# Reading the Greasy Face of YvqF

One arginine stands out on this face of YvqF, a bacterial protein linked to the cell wall antibiotic response. It is the only charged residue in a site made mostly of phenylalanines, leucines, valines, alanines and glycines. The binder is a minibinder of 80 residues with three helices. Every structure and every outcome here comes from computation, not from the bench.

Target, YvqF: MGFFSMSTTGSTSRHLALLGGLRRSGTWEVPPRLQVFAAVGGADLDLTQATLPPVTEITKISLVGGLRVRVPAHVRVEVEGFSLVGPRPSSPVGPAAGPDVPVVRLRAYGAFGGVAVVTS

Starting binder: SPFKKFKKLIKKYLKEFKEIVKENPEMKEKWKRFKKIVIKKFKEELKENKDDEEIAENIKELLEVIEEDDDDEEDEEDED

The two are predicted to dock like this:
Amino acid sequence: MGFFSMSTTGSTSRHLALLGGLRRSGTWEVPPRLQVFAAVGGADLDLTQATLPPVTEITKISLVGGLRVRVPAHVRVEVEGFSLVGPRPSSPVGPAAGPDVPVVRLRAYGAFGGVAVVTS
Amino acid sequence: SPFKKFKKLIKKYLKEFKEIVKENPEMKEKWKRFKKIVIKKFKEELKENKDDEEIAENIKELLEVIEEDDDDEEDEEDED
């Protein structure tokens, strides 16, 4: 339980928690903008069975915790953000941009924790 | 700067949580637990990163933000 979770306003869905991050897997509809604030905990998002819009923006803000995203091979992932300590993958990941290529833009901000993108 | 933007975002969200805790007294222990965990982690990381002046200074600045909320001014009012 993320302790606090706030519902969507417009096309943006927001998760707000002190302890515990956001985990999503299986079939789910990914909002065009997903905002995750988890002071301790990050986000672990499996998009391989999810329904993706043409462009998805995922913003993660935390003090301790990273962002891990699993994506299908046909999806392009672009990564930006800031961390004091933590790894960051090369960006972009996946296929070149194109009109039929879904894009997931990750904006990860944190102190301790990084970003991992796993393709499958 | 990216760090300055991050610090502003953290201040904003800690203020939001502080207000939530004020309205939900059962969250008081979780707030204290959260601060203990984060302060301990930040102090350990400060020690490990002392040789990197930029990282160390940024950790100190964030620790100030986190500990500012550690003055327990909200606790006195939450009991009423």

The arginine is the target's Arg14, and the binder's Glu16 forms a salt bridge with it in the starting model. Around it, helix 1 of the binder lies along the target's Phe82, Ile61 and Tyr109, helix 2 covers Leu18, Leu63 and Phe112, and helix 3 adds a few contacts at the edge. Each mutant below starts from the best design so far and replaces it only if predicted to be better.

## Phe112 and the target's first phenylalanines

How does the phenylalanine 42 to isoleucine mutant fare against the target compared with the best design so far, here the starting binder?

It is predicted to fare far worse. Phe42 sits on helix 2 and touches the target's Leu63, Ala111 and Phe112. Ile42 keeps only Phe112, though the binder's Leu62 now reaches that residue too. A smaller side chain with no aromatic ring may cover this patch less well, at least in this design.

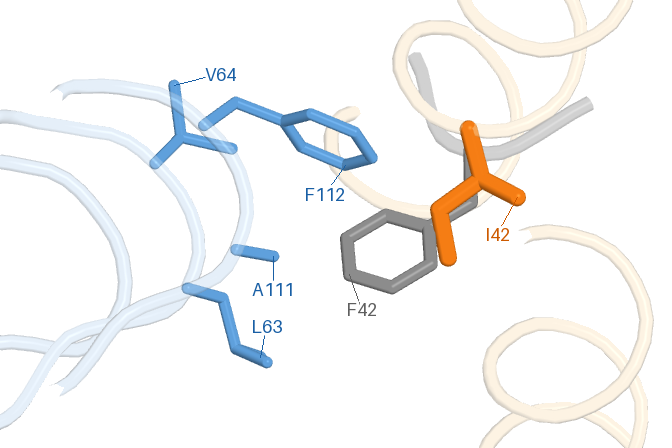
Close-up of phenylalanine 42 to isoleucine, old side chain gray and new one orange, with the target's Leu63, Val64, Ala111 and Phe112 in blue. Only one of the repeated predictions is pictured each time, with dashes for its possible hydrogen bonds; the text follows the consensus of the predictions, so the two can differ.

What is the expected binding outcome of combining methionine 27 to glutamate with isoleucine 59 to methionine, relative to the starting binder?

Likely comparable. On helix 2, Met27 rests against the target's Phe3 and Phe4, and Glu27 holds no steady contact. On helix 3, residue 59 stays on Phe112 after its mutation. Swapping one greasy side chain for another probably costs little at 59, while the lost contacts at 27 seem to matter little in this pairing.

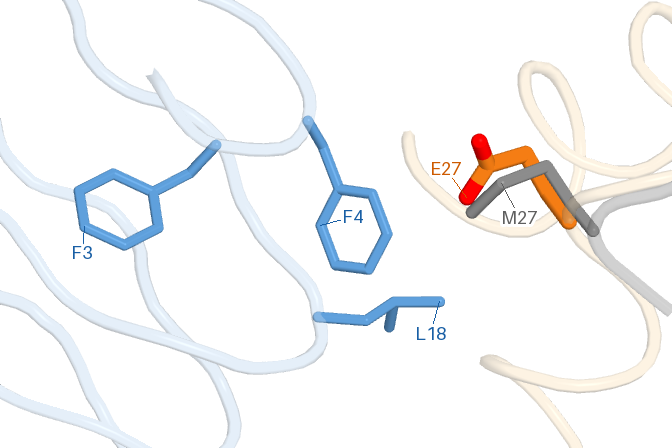
Close-up of methionine 27 to glutamate, with the target's Phe3, Phe4 and Leu18.

Does phenylalanine 3 to isoleucine give enhanced affinity over the starting binder?

No, the predicted affinity is comparable. Phe3, near the start of helix 1, touches the target's Phe82 and Leu84. Ile3 keeps Phe82 and lets go of Leu84, which the binder's Leu62 picks up, and Lys30's side chain gains a hydrogen bond to the backbone of Met1. Isoleucine is still hydrophobic, which may be enough here.

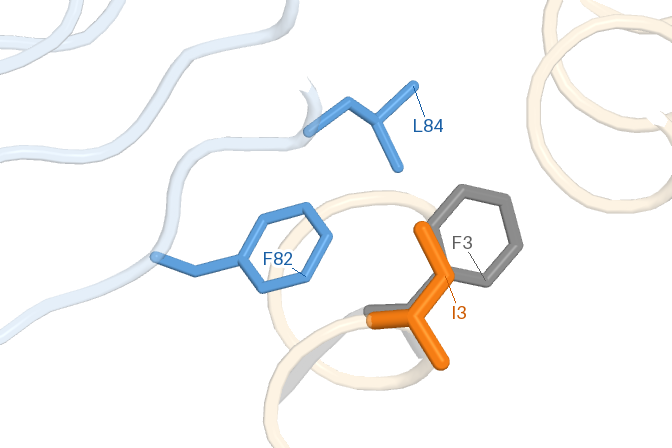
Close-up of phenylalanine 3 to isoleucine, with the target's Phe82 and Leu84.

## The middle of helix 1

How does a mutant carrying both tyrosine 13 to tryptophan and asparagine 49 to isoleucine fare against the starting binder?

It is predicted to fare far worse. Tyr13 lies midway along helix 1 against the target's Leu16, Phe37 and Ile61, whereas Asn49, on helix 2, only grazes Val85. The model finds no dependable placement for this mutant, so its new contacts cannot be read. Tryptophan's extra bulk may be a problem, but the two mutations are not separated.

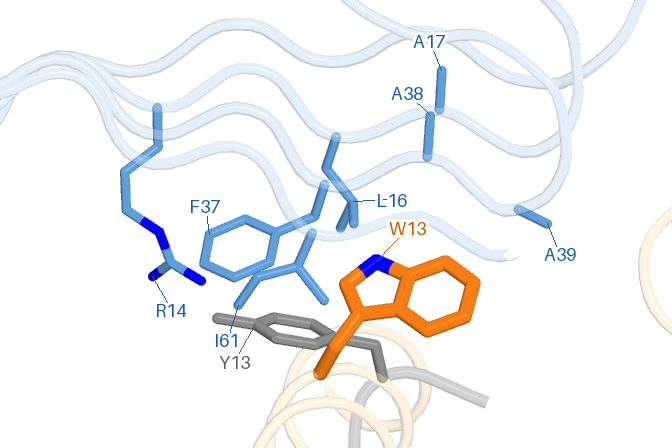
Close-up of tyrosine 13 to tryptophan, with the target's Arg14, Leu16, Ala17, Phe37, Ala38, Ala39 and Ile61.

What is the expected outcome of phenylalanine 6 to glutamine, again relative to the starting binder?

Likely strongly impaired. Phe6 sits on helix 1 against the target's Phe82, Tyr109, Gly110 and Ala111. With Gln6 the binder has no trustworthy predicted position. Glutamine is polar and has no ring, so it is probably a poor substitute among these mostly nonpolar neighbors.

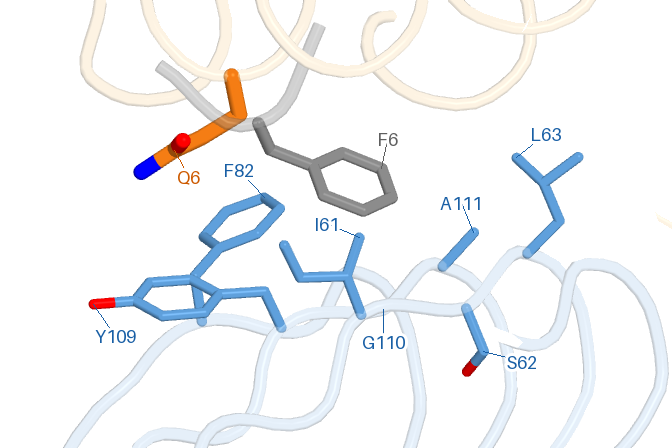
Close-up of phenylalanine 6 to glutamine, the mutant laid onto the earlier design's pose, with the target's Ile61, Ser62, Leu63, Phe82, Tyr109, Gly110 and Ala111.

## Helix 2 over the target's first residues

Does lysine 30 to glutamate show enhanced affinity over the starting binder?

Yes, it is predicted to be enhanced, and this mutant becomes the best design so far. Lys30, on helix 2, touches only the target's Phe3. Glu30 meets Gly2, Phe3, Leu18 and Leu19, and its side chain hydrogen-bonds to the backbone of Phe3. That added polar partnership may be what helps.

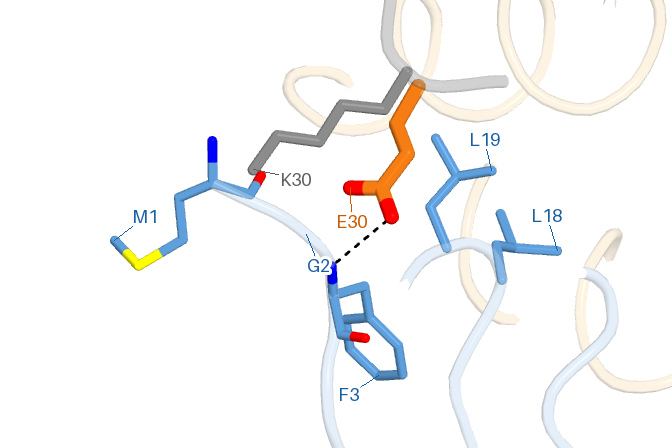
Close-up of lysine 30 to glutamate, with the target's Met1, Gly2, Phe3, Leu18 and Leu19.

## Helix 1 beside Phe82 and Tyr109

With glutamate 30 in place, how does a mutant with phenylalanine 6 to tryptophan and isoleucine 20 to tyrosine fare?

Far worse than the best design so far, by prediction. Trp6 keeps all of Phe6's contacts, adds Leu63 and gains a side-chain hydrogen bond to the backbone of Ser62. Further along helix 1, Tyr20 loses Ile20's contact with the target's Phe3. The longer contact list at position 6 does not explain the drop. Tryptophan's size may strain the fit, but either mutation could be to blame.

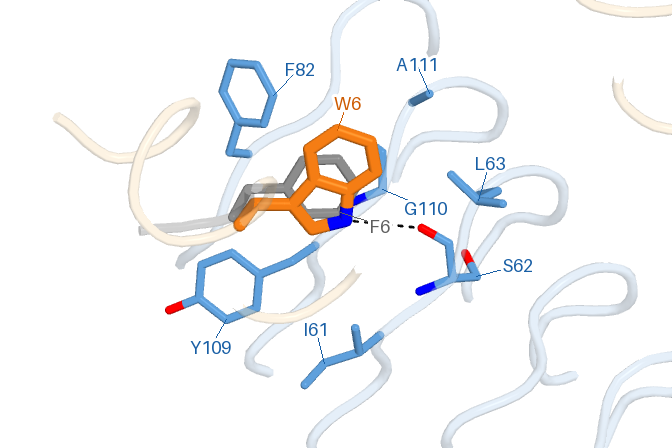
Close-up of phenylalanine 6 to tryptophan, with the target's Ile61, Ser62, Leu63, Phe82, Tyr109, Gly110 and Ala111.

What should we expect of isoleucine 10 to histidine together with methionine 27 to tryptophan?

Likely a large impairment relative to the best design so far. His10, on helix 1, still touches Leu63 as Ile10 does. On helix 2, Trp27 keeps Phe3 and adds Phe4 and Leu18. Elsewhere, the binder's Phe17 loses Phe37, while Phe6 gains Leu63 and Glu30 gains a hydrogen bond to the backbone of Leu19. The contacts leave the size of the drop unexplained, and the pair cannot be untangled.

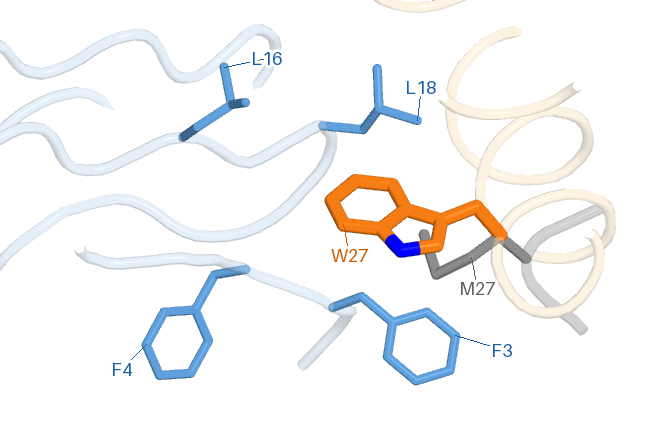
Close-up of methionine 27 to tryptophan, with the target's Phe3, Phe4, Leu16 and Leu18.

Does the mutant joining phenylalanine 6 to tyrosine with tyrosine 13 to leucine show enhanced affinity over the best design so far?

Yes, enhanced affinity is predicted, and both mutations are carried forward alongside glutamate 30. Tyr6 keeps every contact of Phe6, and its side chain hydrogen-bonds to the backbones of Ser62 and Ala111. Leu13 merely grazes Leu16, Phe37 and Ile61, which Tyr13 held firmly, and Phe17 loses Phe37. Tyrosine's mix of ring and polar group may suit position 6, though the credit is shared.

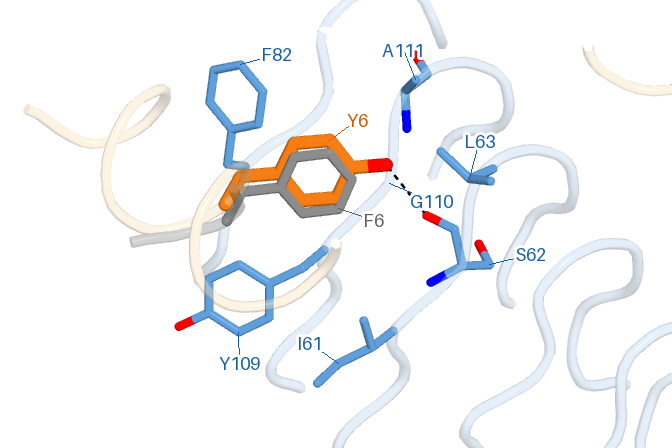
Close-up of phenylalanine 6 to tyrosine, with the target's Ile61, Ser62, Leu63, Phe82, Tyr109, Gly110 and Ala111.

## Leu63 and its neighbors

How does phenylalanine 42 to tyrosine compare with this updated best design so far?

It is predicted to fare about equally. On helix 2, Tyr42 keeps Leu63, Ala111 and Phe112, adds Val64, and gains a side-chain hydrogen bond to the backbone of Leu63. The binder's Val38 also reaches Val64. Keeping an aromatic ring probably preserves the fit, and the additions bring no predicted gain.

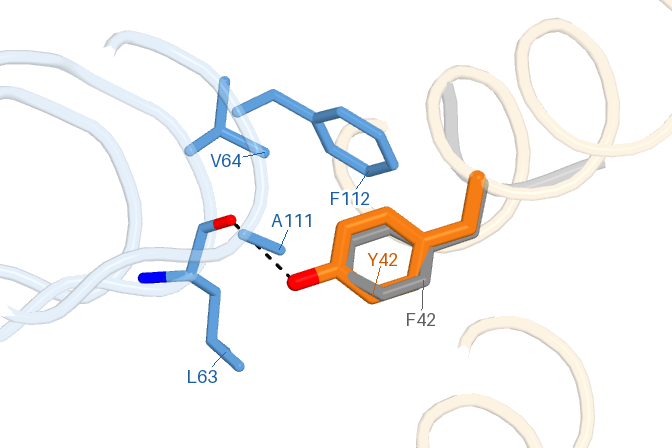
Close-up of phenylalanine 42 to tyrosine, with the target's Leu63, Val64, Ala111 and Phe112.

What is the expected outcome of tyrosine 6 to arginine?

Likely far worse than the best design so far. Tyr6 has its two backbone hydrogen bonds and its contacts with Phe82, Tyr109, Gly110 and Ala111 to lose, and with Arg6 no reliable pose emerges. A charged side chain without a ring is probably ill suited to this mostly nonpolar spot.

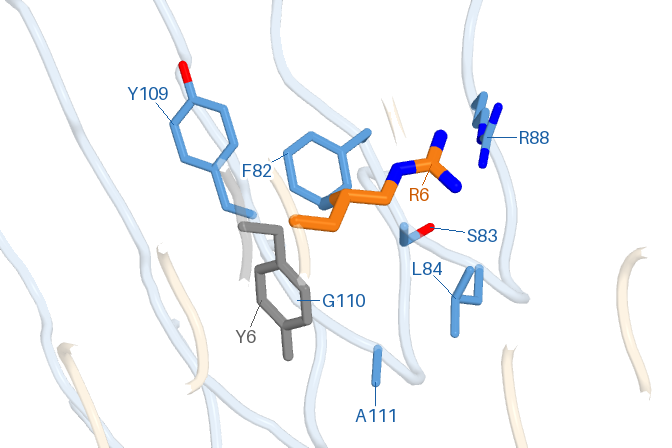
Close-up of tyrosine 6 to arginine, with the target's Phe82, Ser83, Leu84, Arg88, Tyr109, Gly110 and Ala111.

Does asparagine 24 to serine enhance affinity over the best design so far?

No, it is predicted to be comparable. Residue 24 lies in the loop between helices 1 and 2 and has no steady contact with the target before or after. One small polar residue replaces another, away from the interface, so little change is unsurprising.

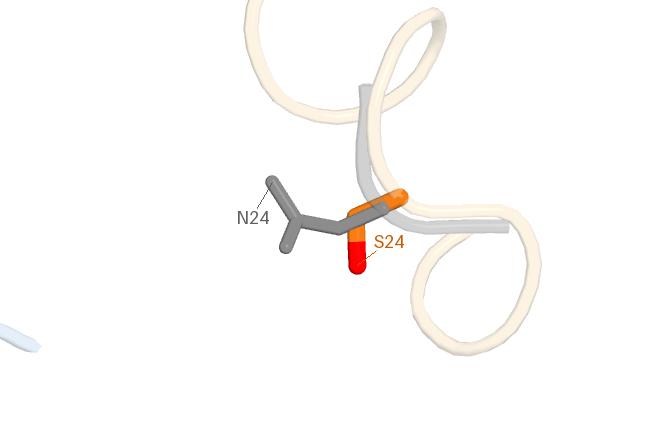
Close-up of asparagine 24 to serine, where no target residue is close enough to be drawn.

How does isoleucine 10 to valine fare?

About as well as the best design so far, according to the prediction. On helix 1, Val10 stays against the target's Leu63, just as Ile10 does. Valine is slightly smaller but equally greasy, which probably satisfies this contact.

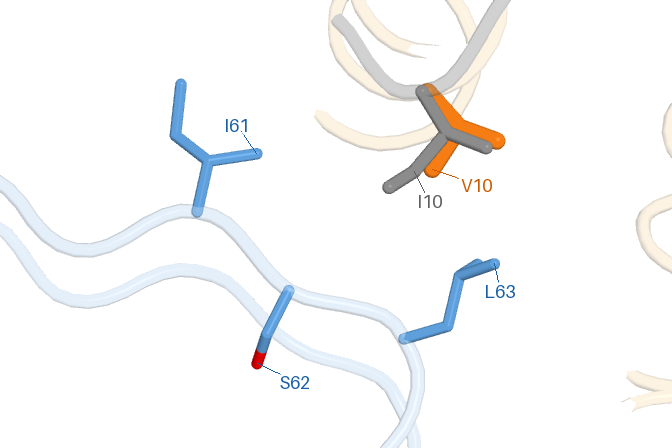
Close-up of isoleucine 10 to valine, with the target's Ile61, Ser62 and Leu63.

What is the expected outcome of tyrosine 6 to phenylalanine combined with isoleucine 20 to valine?

Likely impaired relative to the best design so far. Phe6 keeps Tyr6's packing but loses the hydrogen bonds to the backbones of Ser62 and Ala111, and the binder's Lys5 loses its contact and hydrogen bond with Tyr109. Val20 still touches Phe3. The missing polar group at position 6 may contribute, but the mutations come as a pair.

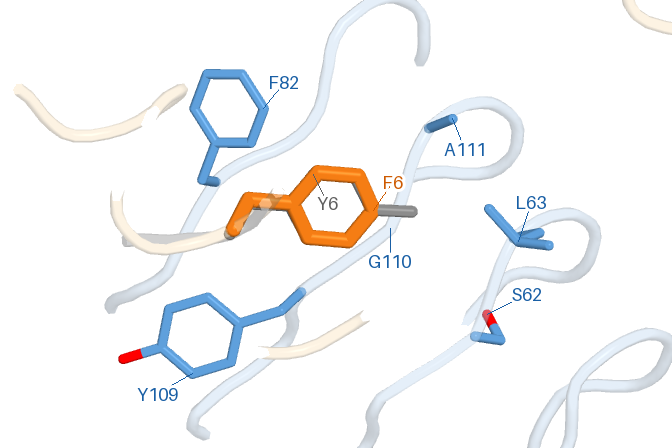
Close-up of tyrosine 6 to phenylalanine, with the target's Ser62, Leu63, Phe82, Tyr109, Gly110 and Ala111.

## Back to the helix 2 face

Does a mutant with methionine 27 to leucine and isoleucine 55 to valine show enhanced affinity?

No, its predicted affinity is comparable to that of the best design so far. On helix 2, Leu27 trades Phe3 for the neighboring Phe4. On helix 3, residue 55 only grazes the target, at Leu84 before and at Leu84 and Val85 after. Both replacements stay hydrophobic, which may explain the small effect.

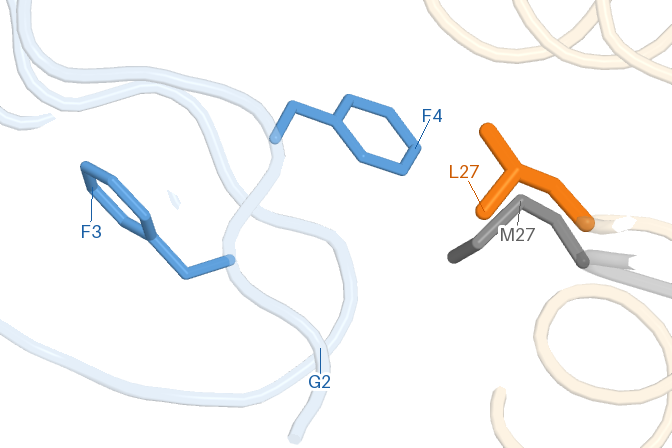
Close-up of methionine 27 to leucine, with the target's Gly2, Phe3 and Phe4.

How does valine 21 to isoleucine fare when joined with phenylalanine 42 to isoleucine?

About equally with the best design so far, by prediction. Ile42 again keeps only Phe112 of its three contacts, while the binder's Leu62 gains Leu63 and Phe112. On helix 1, residue 21 loses a faint touch on Leu18. The same change at 42 is predicted to be far worse in the starting binder. Whether the altered background or isoleucine 21 makes the difference, the contacts do not say.

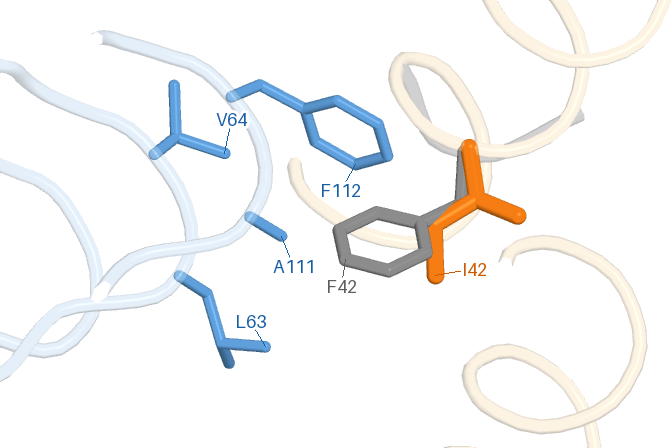
Close-up of phenylalanine 42 to isoleucine, with the target's Leu63, Val64, Ala111 and Phe112.

What is the expected outcome of lysine 5 to aspartate with glutamate 30 to threonine?

Likely comparable to the best design so far. On helix 1, Asp5 loses Lys5's contact and hydrogen bond with Tyr109. On helix 2, Thr30 gives up Gly2 and Phe3 but keeps Leu18 and Leu19, and its side chain hydrogen-bonds to the backbone of Met1 instead of Phe3. Phe17 gains Ala39. A polar side chain at 30 may still find a backbone partner here.

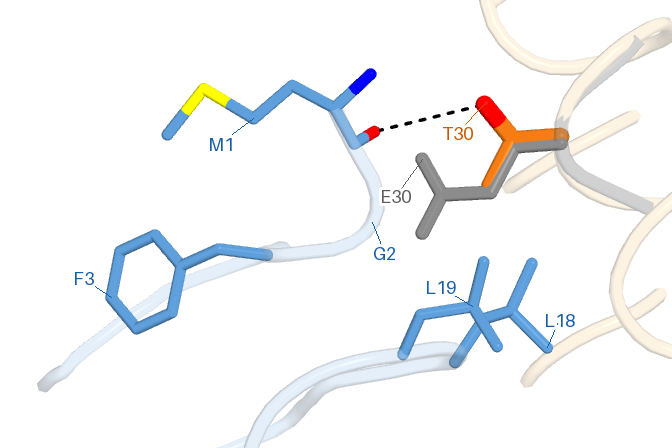
Close-up of glutamate 30 to threonine, with the target's Met1, Gly2, Phe3, Leu18 and Leu19.

Does proline 2 to isoleucine, paired with glutamate 30 to aspartate, enhance affinity?

No, the prediction is comparable affinity. At the start of helix 1, Ile2 stays on Phe82. Asp30 contacts only Gly2, with a side-chain hydrogen bond to its backbone, and Phe17 gains Ala39. Aspartate keeps glutamate's charge on a shorter side chain, which may be why the pair holds level.

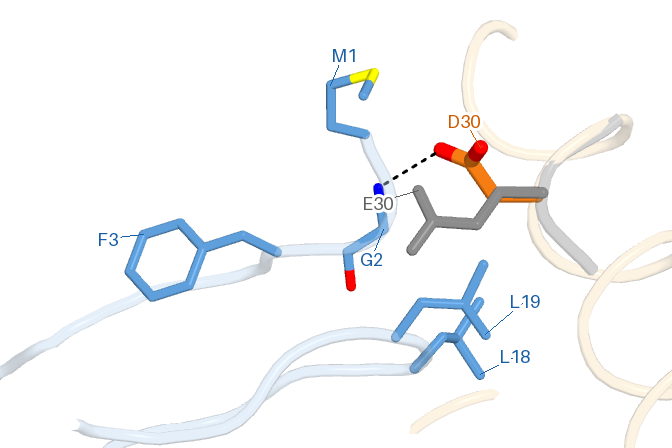
Close-up of glutamate 30 to aspartate, with the target's Met1, Gly2, Phe3, Leu18 and Leu19.

## The whole interface

The overall best design is therefore the starting binder with three mutations: lysine 30 to glutamate, phenylalanine 6 to tyrosine and tyrosine 13 to leucine. It is predicted to be far better than the start, with a confidently modelled interface.

Final binder: SPFKKYKKLIKKLLKEFKEIVKENPEMKEEWKRFKKIVIKKFKEELKENKDDEEIAENIKELLEVIEEDDDDEEDEEDED

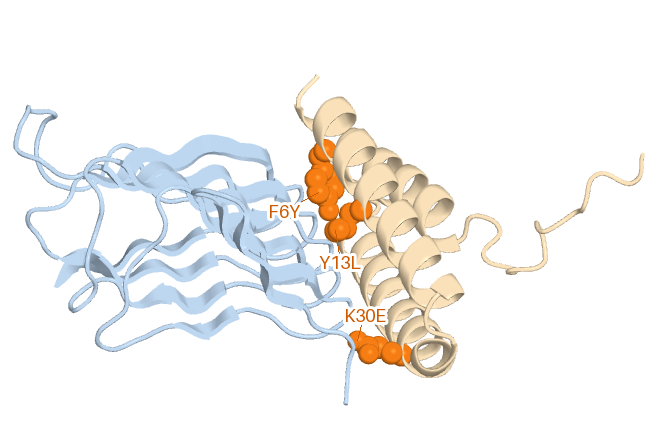
The whole final complex, target pale blue and binder pale orange, with the side chains that differ from the start as orange spheres.

## What this target wants from a binder

The predictions favor a largely hydrophobic binder face with a few well-placed polar groups. Position 6 is the most demanding. It favors an aromatic side chain beside Phe82 and Tyr109, and tyrosine, which also hydrogen-bonds to the backbone, is the best choice seen. Glutamine and arginine, each tried alone, are predicted to be far worse. Tryptophan and a return to phenylalanine also lose ground, but only alongside changes at position 20.

Position 30 favors a polar side chain that can reach the backbone of the target's first residues. Glutamate improves on lysine by itself, and threonine and aspartate hold level in paired mutants. Position 42 is safest with an aromatic ring, since isoleucine's outcome depends on its surroundings. Position 10 accepts isoleucine or valine against Leu63, and histidine is doubtful, having failed only in a pair. Leucine at 13 belongs to the best design, but its own share is unknown, and tryptophan there is a risk not tested alone.

Positions 3 and 27 look more forgiving, and 24 lies outside the interface. As for Arg14, its salt bridge with Glu16 is absent from the final design's steady contacts, and no mutant changes Glu16, so its value remains an open question.